# Side-chain replacements in a minibinder against an ArsR family regulator

The target was an ArsR family transcriptional regulator from Falsibacillus albus.

Target sequence: MDKIFKALADKTRRQLLDRLYQQNGQTLNELCGHLEMSRQAVTKHLYLLEEAGLIIVEWKGRTKVHYLNAEPIAQIYDRWLSKYDQHRVAVLQELKSSLEGEKDE

Starting minibinder: SSREERLISVLKIMGEEETQTREERLFIAIMAILLGNAEVVRLAIRVFERAGDPKDDEIIESLKKELEELEQ

Folding the sequences together gives this model.
Amino acid sequence: MDKIFKALADKTRRQLLDRLYQQNGQTLNELCGHLEMSRQAVTKHLYLLEEAGLIIVEWKGRTKVHYLNAEPIAQIYDRWLSKYDQHRVAVLQELKSSLEGEKDE
Amino acid sequence: SSREERLISVLKIMGEEETQTREERLFIAIMAILLGNAEVVRLAIRVFERAGDPKDDEIIESLKKELEELEQ
């Protein structure tokens, strides 16, 4: 959990995750286009996110493609939320999210 | 959203307990940052400061920085 917190406790790293949430599967060049940062700086941020397990990297030929991995956050969420309100949370998630798809607005 | 409001409710219940484990404090802190909610960030700071573990000083400083950014 310490690595996940440290990876998330930076505005740039959260912006990178948000961009991957909006459009998954991006190259370094595509991610750099909106941040006005050097490729080297963005590469370091992506490495910290990968080390925390928050992104997955896939090689497509010679090109590195980055994907959001929500699994570590989802596991933390489910583990701790179930401790404090498991019946309420599980019922609502099952009825709303699994059947219709949930919008976070 | 209703999910966000529900999560905030649970985090407040956790933080209002007399004590929290370090993993519970980290859960509150991680969710606080993901929510971008200043009230929950303050809660995270409070539970870490109450625990008083010197190992967590860097976490507290990170949370305080996030709070400043949220309140600009």

However plausible they look, the structures and binding effects described here were all computed, and none was measured.

## 1. F27Y/E69D

Relative to the starting design, F27Y/E69D was predicted to bind about the same. Binder F27, on helix 2, lay against target I76 and W80. Tyrosine kept both contacts and reached target Y77, hydrogen-bonding to its backbone. Binder E69 had only grazed target K11 and R14, and the shorter aspartate held no lasting contact. The pair brought no net gain, so the starting sequence remained the working design.

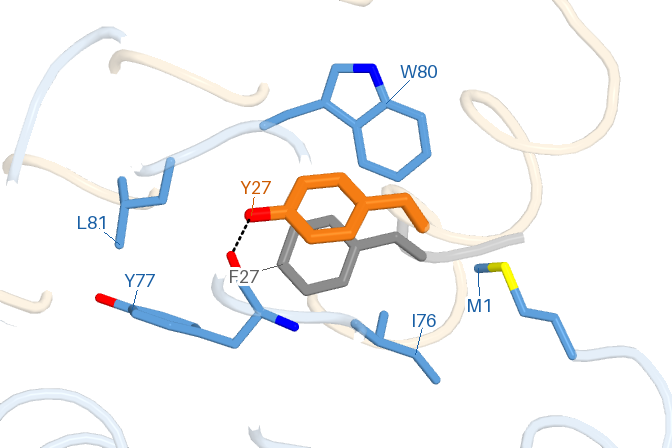
F27Y beside target I76, Y77 and W80, with the old side chain gray, the new one orange and target residues blue. Here and below, any dashes link polar atoms that lie close in one sampled model; only those that persist from model to model count as bonds in the text.

## 2. L26K/L34I

L26K/L34I made the design a far poorer binder in the prediction. Binder L26 had covered target M1, while L34 sat against target L8 and I73. The mutant could not be placed reliably on the target, so it offered no new contacts to interpret. A charge beside methionine and a β-branched side chain at 34 could each have disturbed this nonpolar packing.

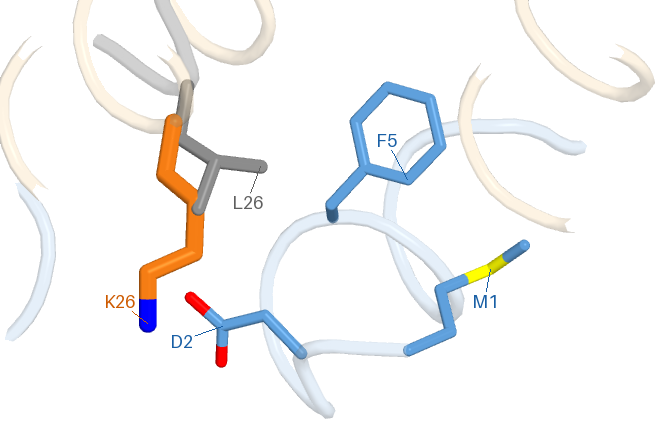
L26K with target M1, D2 and F5.

## 3. R3E/I33V/L63F/E66D

With R3E/I33V/L63F/E66D, modelled binding was severely compromised. Valine at binder 33 still met target L8 and R14 but fell short of F5 and A9. On helix 4, aspartate at 66 lost the salt bridge to target R14, presumably for lack of reach. Binder F63 touched target F5 as the leucine had, and position 3 stayed uninvolved. Binder I30 also lost target I4, and binder S62 lost F5, so the damage was too widespread to assign to one replacement.

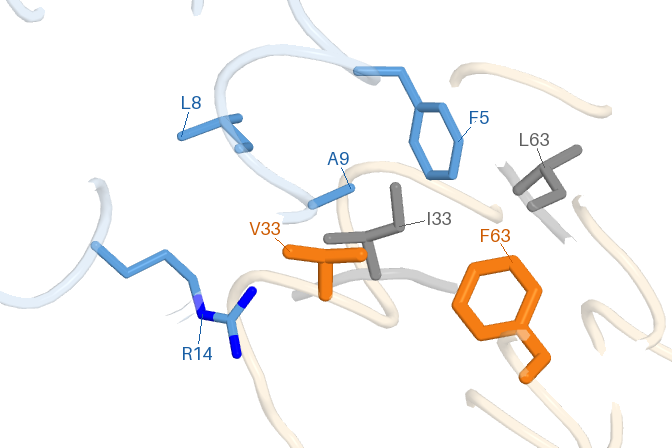
I33V and L63F among target F5, L8, A9 and R14.

## 4. R3I/E23D

R3I/E23D weakened predicted binding. Binder position 3, previously without a regular partner, now brushed target Y77. Aspartate at 23 kept the glutamate's contacts, resting on target M1 and W80 and pairing with R79. The shorter chain may have made those interactions with poorer geometry, but the contacts themselves did not explain the loss.

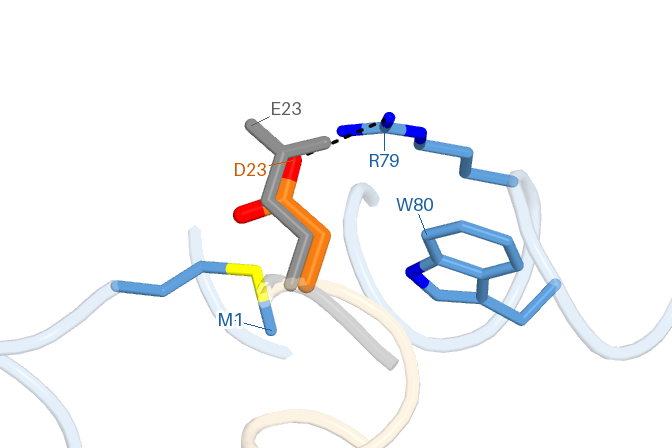
E23D near target M1, R79 and W80.

## 5. V10I/E17D/I30R/L63W

For computed binding, V10I/E17D/I30R/L63W was highly detrimental, and no dependable complex emerged. Binder V10 had rested on target L81 and Y84, I30 on target M1, I4 and F5, and L63 on that same F5, while E17 had no fixed partner. Arginine in the nonpolar site at 30 was the likeliest culprit, since burying a charge is costly, although tryptophan at 63 could also have crowded the site.

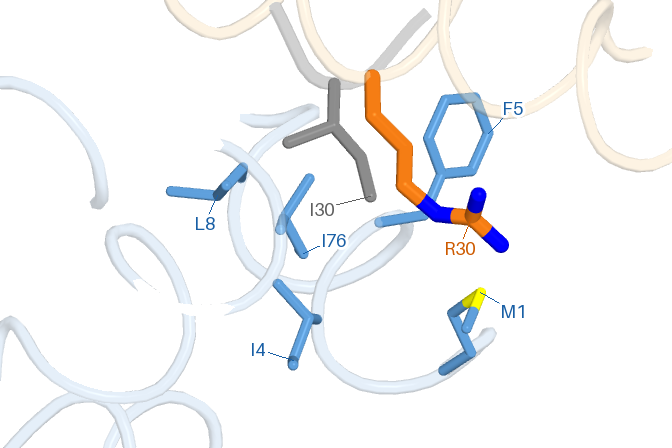
I30R amid target M1, I4, F5, L8 and I76.

## 6. S1D/I30L

The S1D/I30L mutant was expected to bind less avidly than the working design. Binder residue 1 engaged nothing consistently in either form. Leucine at 30 retained target I4 but exchanged M1 and F5 for L8 and I76. Meanwhile binder I33 lost target R14, and binder L34 lost target I73. Leucine and isoleucine are isomers, so the rearrangement suggested that shape mattered here as well as hydrophobicity.

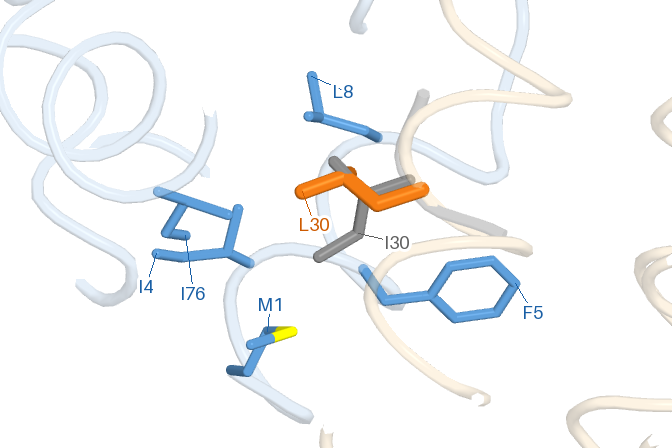
I30L with target M1, I4, F5, L8 and I76.

## 7. E24Y/I33L

Compared with the working design, E24Y/I33L was predicted to bind about equally well. Tyrosine at binder 24 stayed against target W80 but gave up the glutamate's hydrogen bond to Y84. Leucine at 33 held target F5, L8 and A9 while releasing R14. Target L81 left binder V10 for binder L7 and F27, which may have offset those losses. Neither replacement was kept.

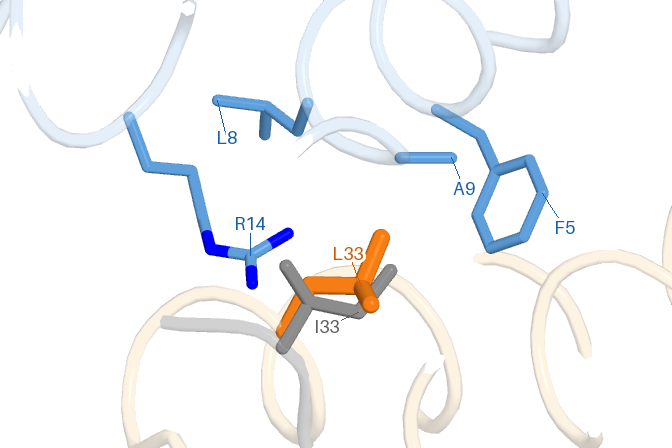
I33L by target F5, L8, A9 and R14, with the old binder superposed on the new pose.

## 8. I13L/E17K

I13L/E17K yielded a better binder in the calculation. On helix 1, binder I13 had only skimmed target Y84, whereas leucine settled against target R88. In the following loop, lysine at 17 gave target Y84 a hydrogen bond where glutamate had made no stable contact. An arginine stalk offers a packing surface and a tyrosine hydroxyl can accept a bond from lysine, so either replacement could have helped. Both entered the working design.

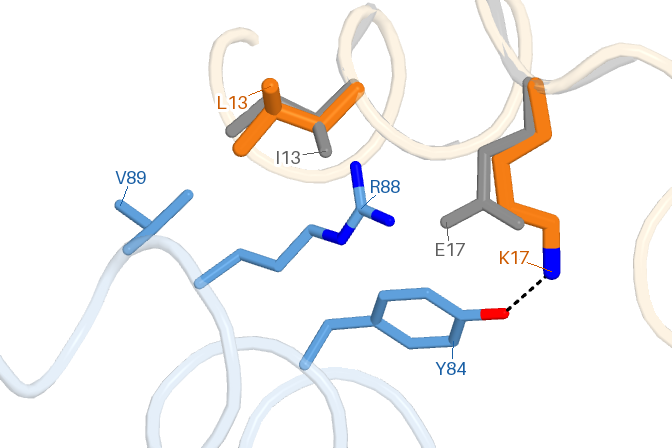
I13L and E17K near target Y84, R88 and V89, with the old binder superposed on the new pose.

## 9. M14V/I33V/G36E/S62D

With M14V/I33V/G36E/S62D, predicted binding improved. Glutamate at binder loop position 36 lay along target R14 and formed a salt bridge where glycine had offered no contact. Binder E66 additionally reached target A9 and the backbone of D10, and D62 stayed on target F5 as serine had.

Both valines gave up packing: binder 14 kept target Y84 but lost W80, and binder 33 kept target L8 but lost F5 and R14. The new interactions around that arginine plausibly outweighed these losses, though no replacement was isolated. All four were carried forward.

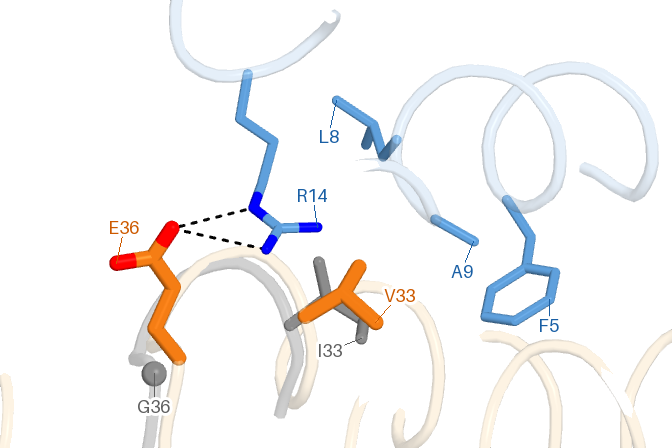
I33V and G36E with target F5, L8, A9 and R14.

## 10. V14L/F27W/L34F/E66P

V14L/F27W/L34F/E66P greatly weakened modelled binding. Proline at binder 66 removed the salt bridge to target R14 and the hydrogen bond to the D10 backbone, and probably strained helix 4. Binder F34 kept target I73 but lost L8, W27 added target L81, and L14 remained on target Y84. New contacts from binder V33 to target F5 and from binder E69 to target R14 did not compensate.

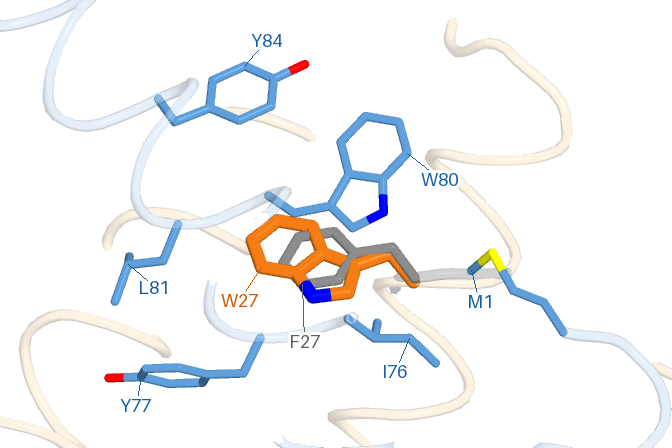
F27W among target I76, Y77, W80 and L81.

## 11. E24P/E36K

For predicted binding, E24P/E36K was detrimental. Lysine at binder 36 abandoned target R14, as like charges tend to, and only grazed D18. Proline at 24 still touched target W80 but lost the hydrogen bond to Y84. Binder E18 picked up target W80, K83 and Y84, while binder E66 lost target A9 and D10. The charge reversal was a reasonable explanation, although the proline could have contributed.

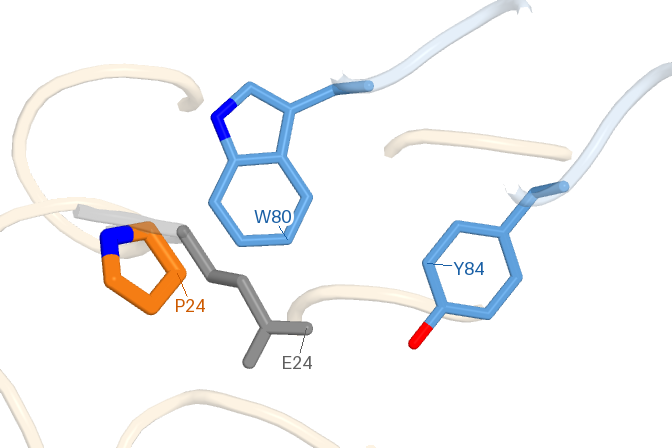
E24P beside target W80 and Y84.

## 12. L7Y/D62E

The L7Y/D62E mutant was computed to bind less tightly than the working design. Binder L7 had leaned on target Y77, whereas tyrosine made only glancing contact with target V91 and L95, perhaps because its ring did not fit the original site. Glutamate at binder 62 preserved the contact with target F5, but binder E66 again let go of target A9 and D10.

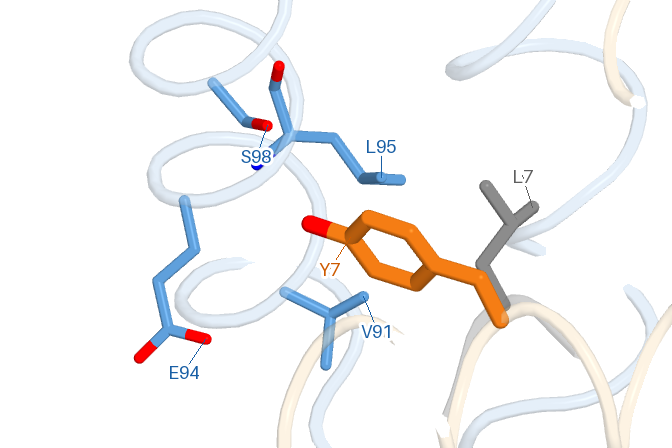
L7Y near target V91, E94, L95 and S98, with the old binder superposed on the new pose.

## 13. S9A/V33R/L63K/E66K

Relative to the working design, S9A/V33R/L63K/E66K was predicted to bind far worse, and its placement on the target was uncertain. Binder S9 had scarcely touched target R88, but V33 and L63 had covered target L8 and F5, respectively, and E66 had paired with target R14. Putting positive charges against a hydrophobic patch bordered by arginine probably brought both a desolvation cost and repulsion.

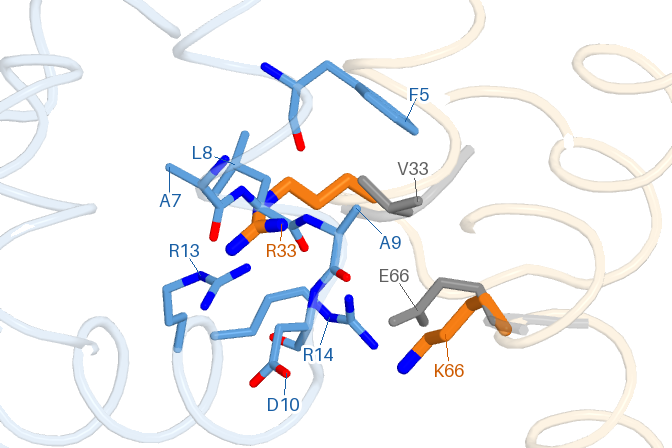
V33R and E66K by target F5, L8, D10 and R14, with the mutant superposed on the earlier design's pose.

## 14. V14I/I59V

V14I/I59V gave a roughly equivalent binder in the prediction. Isoleucine at binder 14 touched target Y84 more lightly than valine had, despite its extra carbon, and valine at 59 maintained the isoleucine's contact with target F5. These positions appeared to tolerate small exchanges between branched aliphatic residues. The working design stayed unchanged.

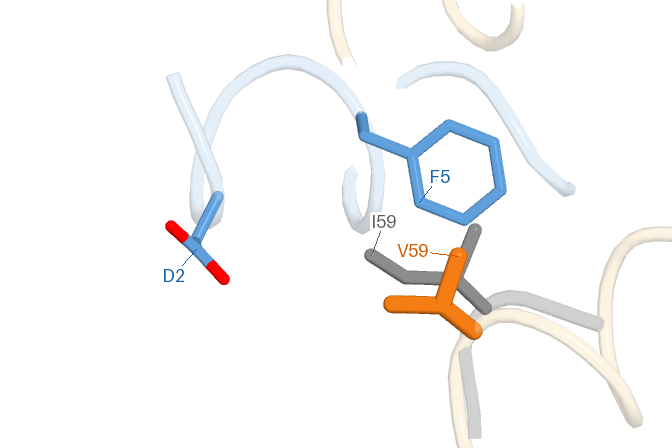
I59V next to target D2 and F5.

## 15. F27I/I30S

With F27I/I30S, computed binding was compromised. Isoleucine at binder 27 kept target W80 but traded I76 for M1. Serine at 30 hardly reached target M1, I4 and F5, which isoleucine had covered. Binder E23 also came off target M1 and W80, and binder E66 lost its bond to target D10. Shrinking neighboring side chains on helix 2 likely left the middle of the interface underfilled.

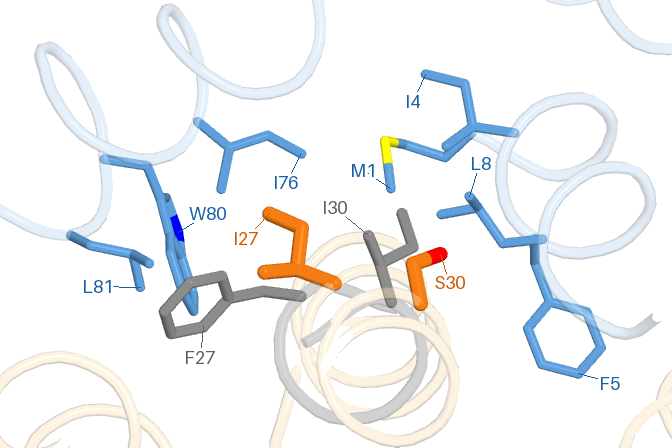
F27I and I30S amid target M1, I4, F5, I76 and W80.

## 16. E23L/L26M/V33I/I59F

E23L/L26M/V33I/I59F sharply weakened predicted binding. Several side chains actually gained partners: binder M26 added target F5, I33 added target F5 and A9, and F59 added target D2. Leucine at 23, however, retained only target W80, losing M1 and the salt bridge to R79, and binder E66 lost its bond to target D10. The missing polar interactions, or crowding around target F5, may have outweighed the extra packing.

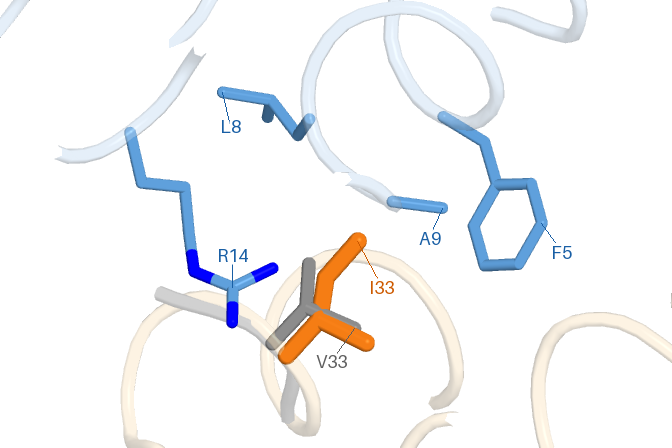
V33I with target F5, L8, A9 and R14.

## 17. V10M/L26H/F27I/M31W

For modelled binding, V10M/L26H/F27I/M31W was strongly detrimental. Binder M10 kept target L81 and Y84, H26 added a hydrogen bond to target D2, and I27 added target M1. Binder W31 lay against target I73 and Y77, where methionine had merely brushed I76 and Y77. Binder E66 lost target A9 and D10, but the contacts did not readily explain so large a decline.

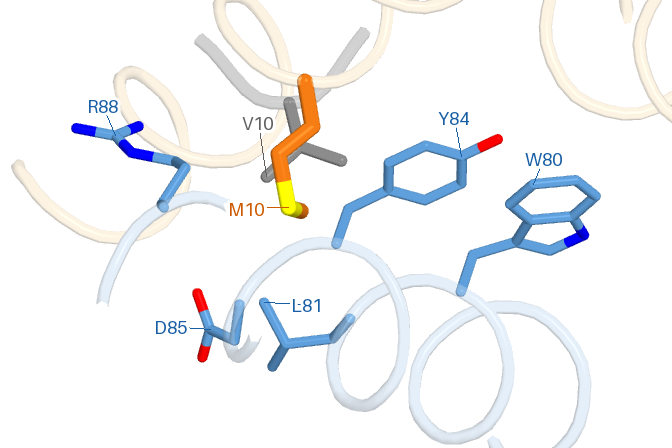
V10M beside target W80, L81, Y84 and R88.

## 18. E24V/L34M

The E24V/L34M mutant was expected to bind less avidly than the working design. Valine at binder 24 stayed on target W80 without the hydrogen bond to Y84, methionine at 34 preserved target L8 and I73, and binder V10 lost target L81. Mutant 7 had lost the same hydrogen bond at no net cost, so valine's poor helix propensity or methionine's flexibility may have mattered too.

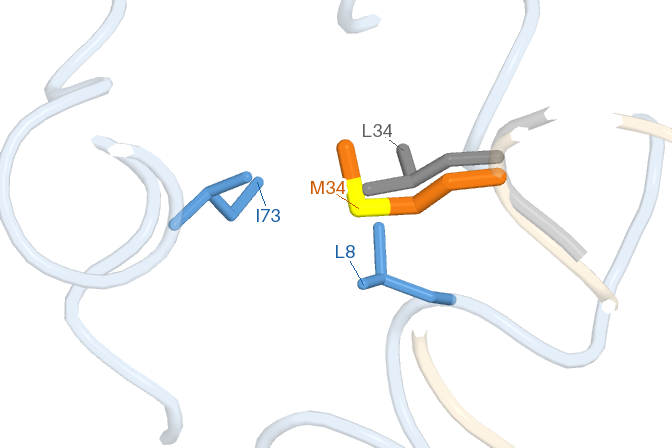
L34M with target L8 and I73.

## What this target wanted from a binder

The best design was mutant 9, which carried I13L/M14V/E17K/I33V/G36E/S62D. It was predicted to bind far better than the start, with a confidently modelled interface.

Final sequence: SSREERLISVLKLVGEKETQTREERLFIAIMAVLLENAEVVRLAIRVFERAGDPKDDEIIEDLKKELEELEQ

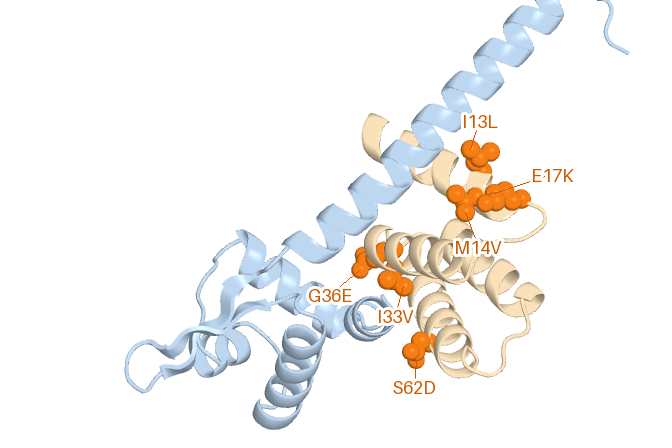
The whole final complex, with the target pale blue, the binder pale orange and side chains that differ from the start as orange spheres.

The predictions favored a closely fitted hydrophobic face on binder helix 2: leucine at 26, an aromatic ring at 27, isoleucine at 30, a modest aliphatic residue at 33 and leucine at 34. Together these covered target M1, I4, F5, L8, I73, I76 and W80. Binder A29, I59 and L63 helped enclose target F5, while binder L7, V10 and V14 extended the surface over target Y77, L81 and Y84.

Around that core, they favored complementary polar groups. Binder E36 and E66 paired with target R14, binder E23 with target R79, and binder R22 with target D2, while binder K17 and E24 hydrogen-bonded to target Y84.

They disfavored mutants that put charge in the core, positive residues near target R14, proline in an interface helix, or several bulkier side chains at once. Because replacements always came in groups, these preferences remained inferences, and added contacts alone were a poor guide to predicted affinity.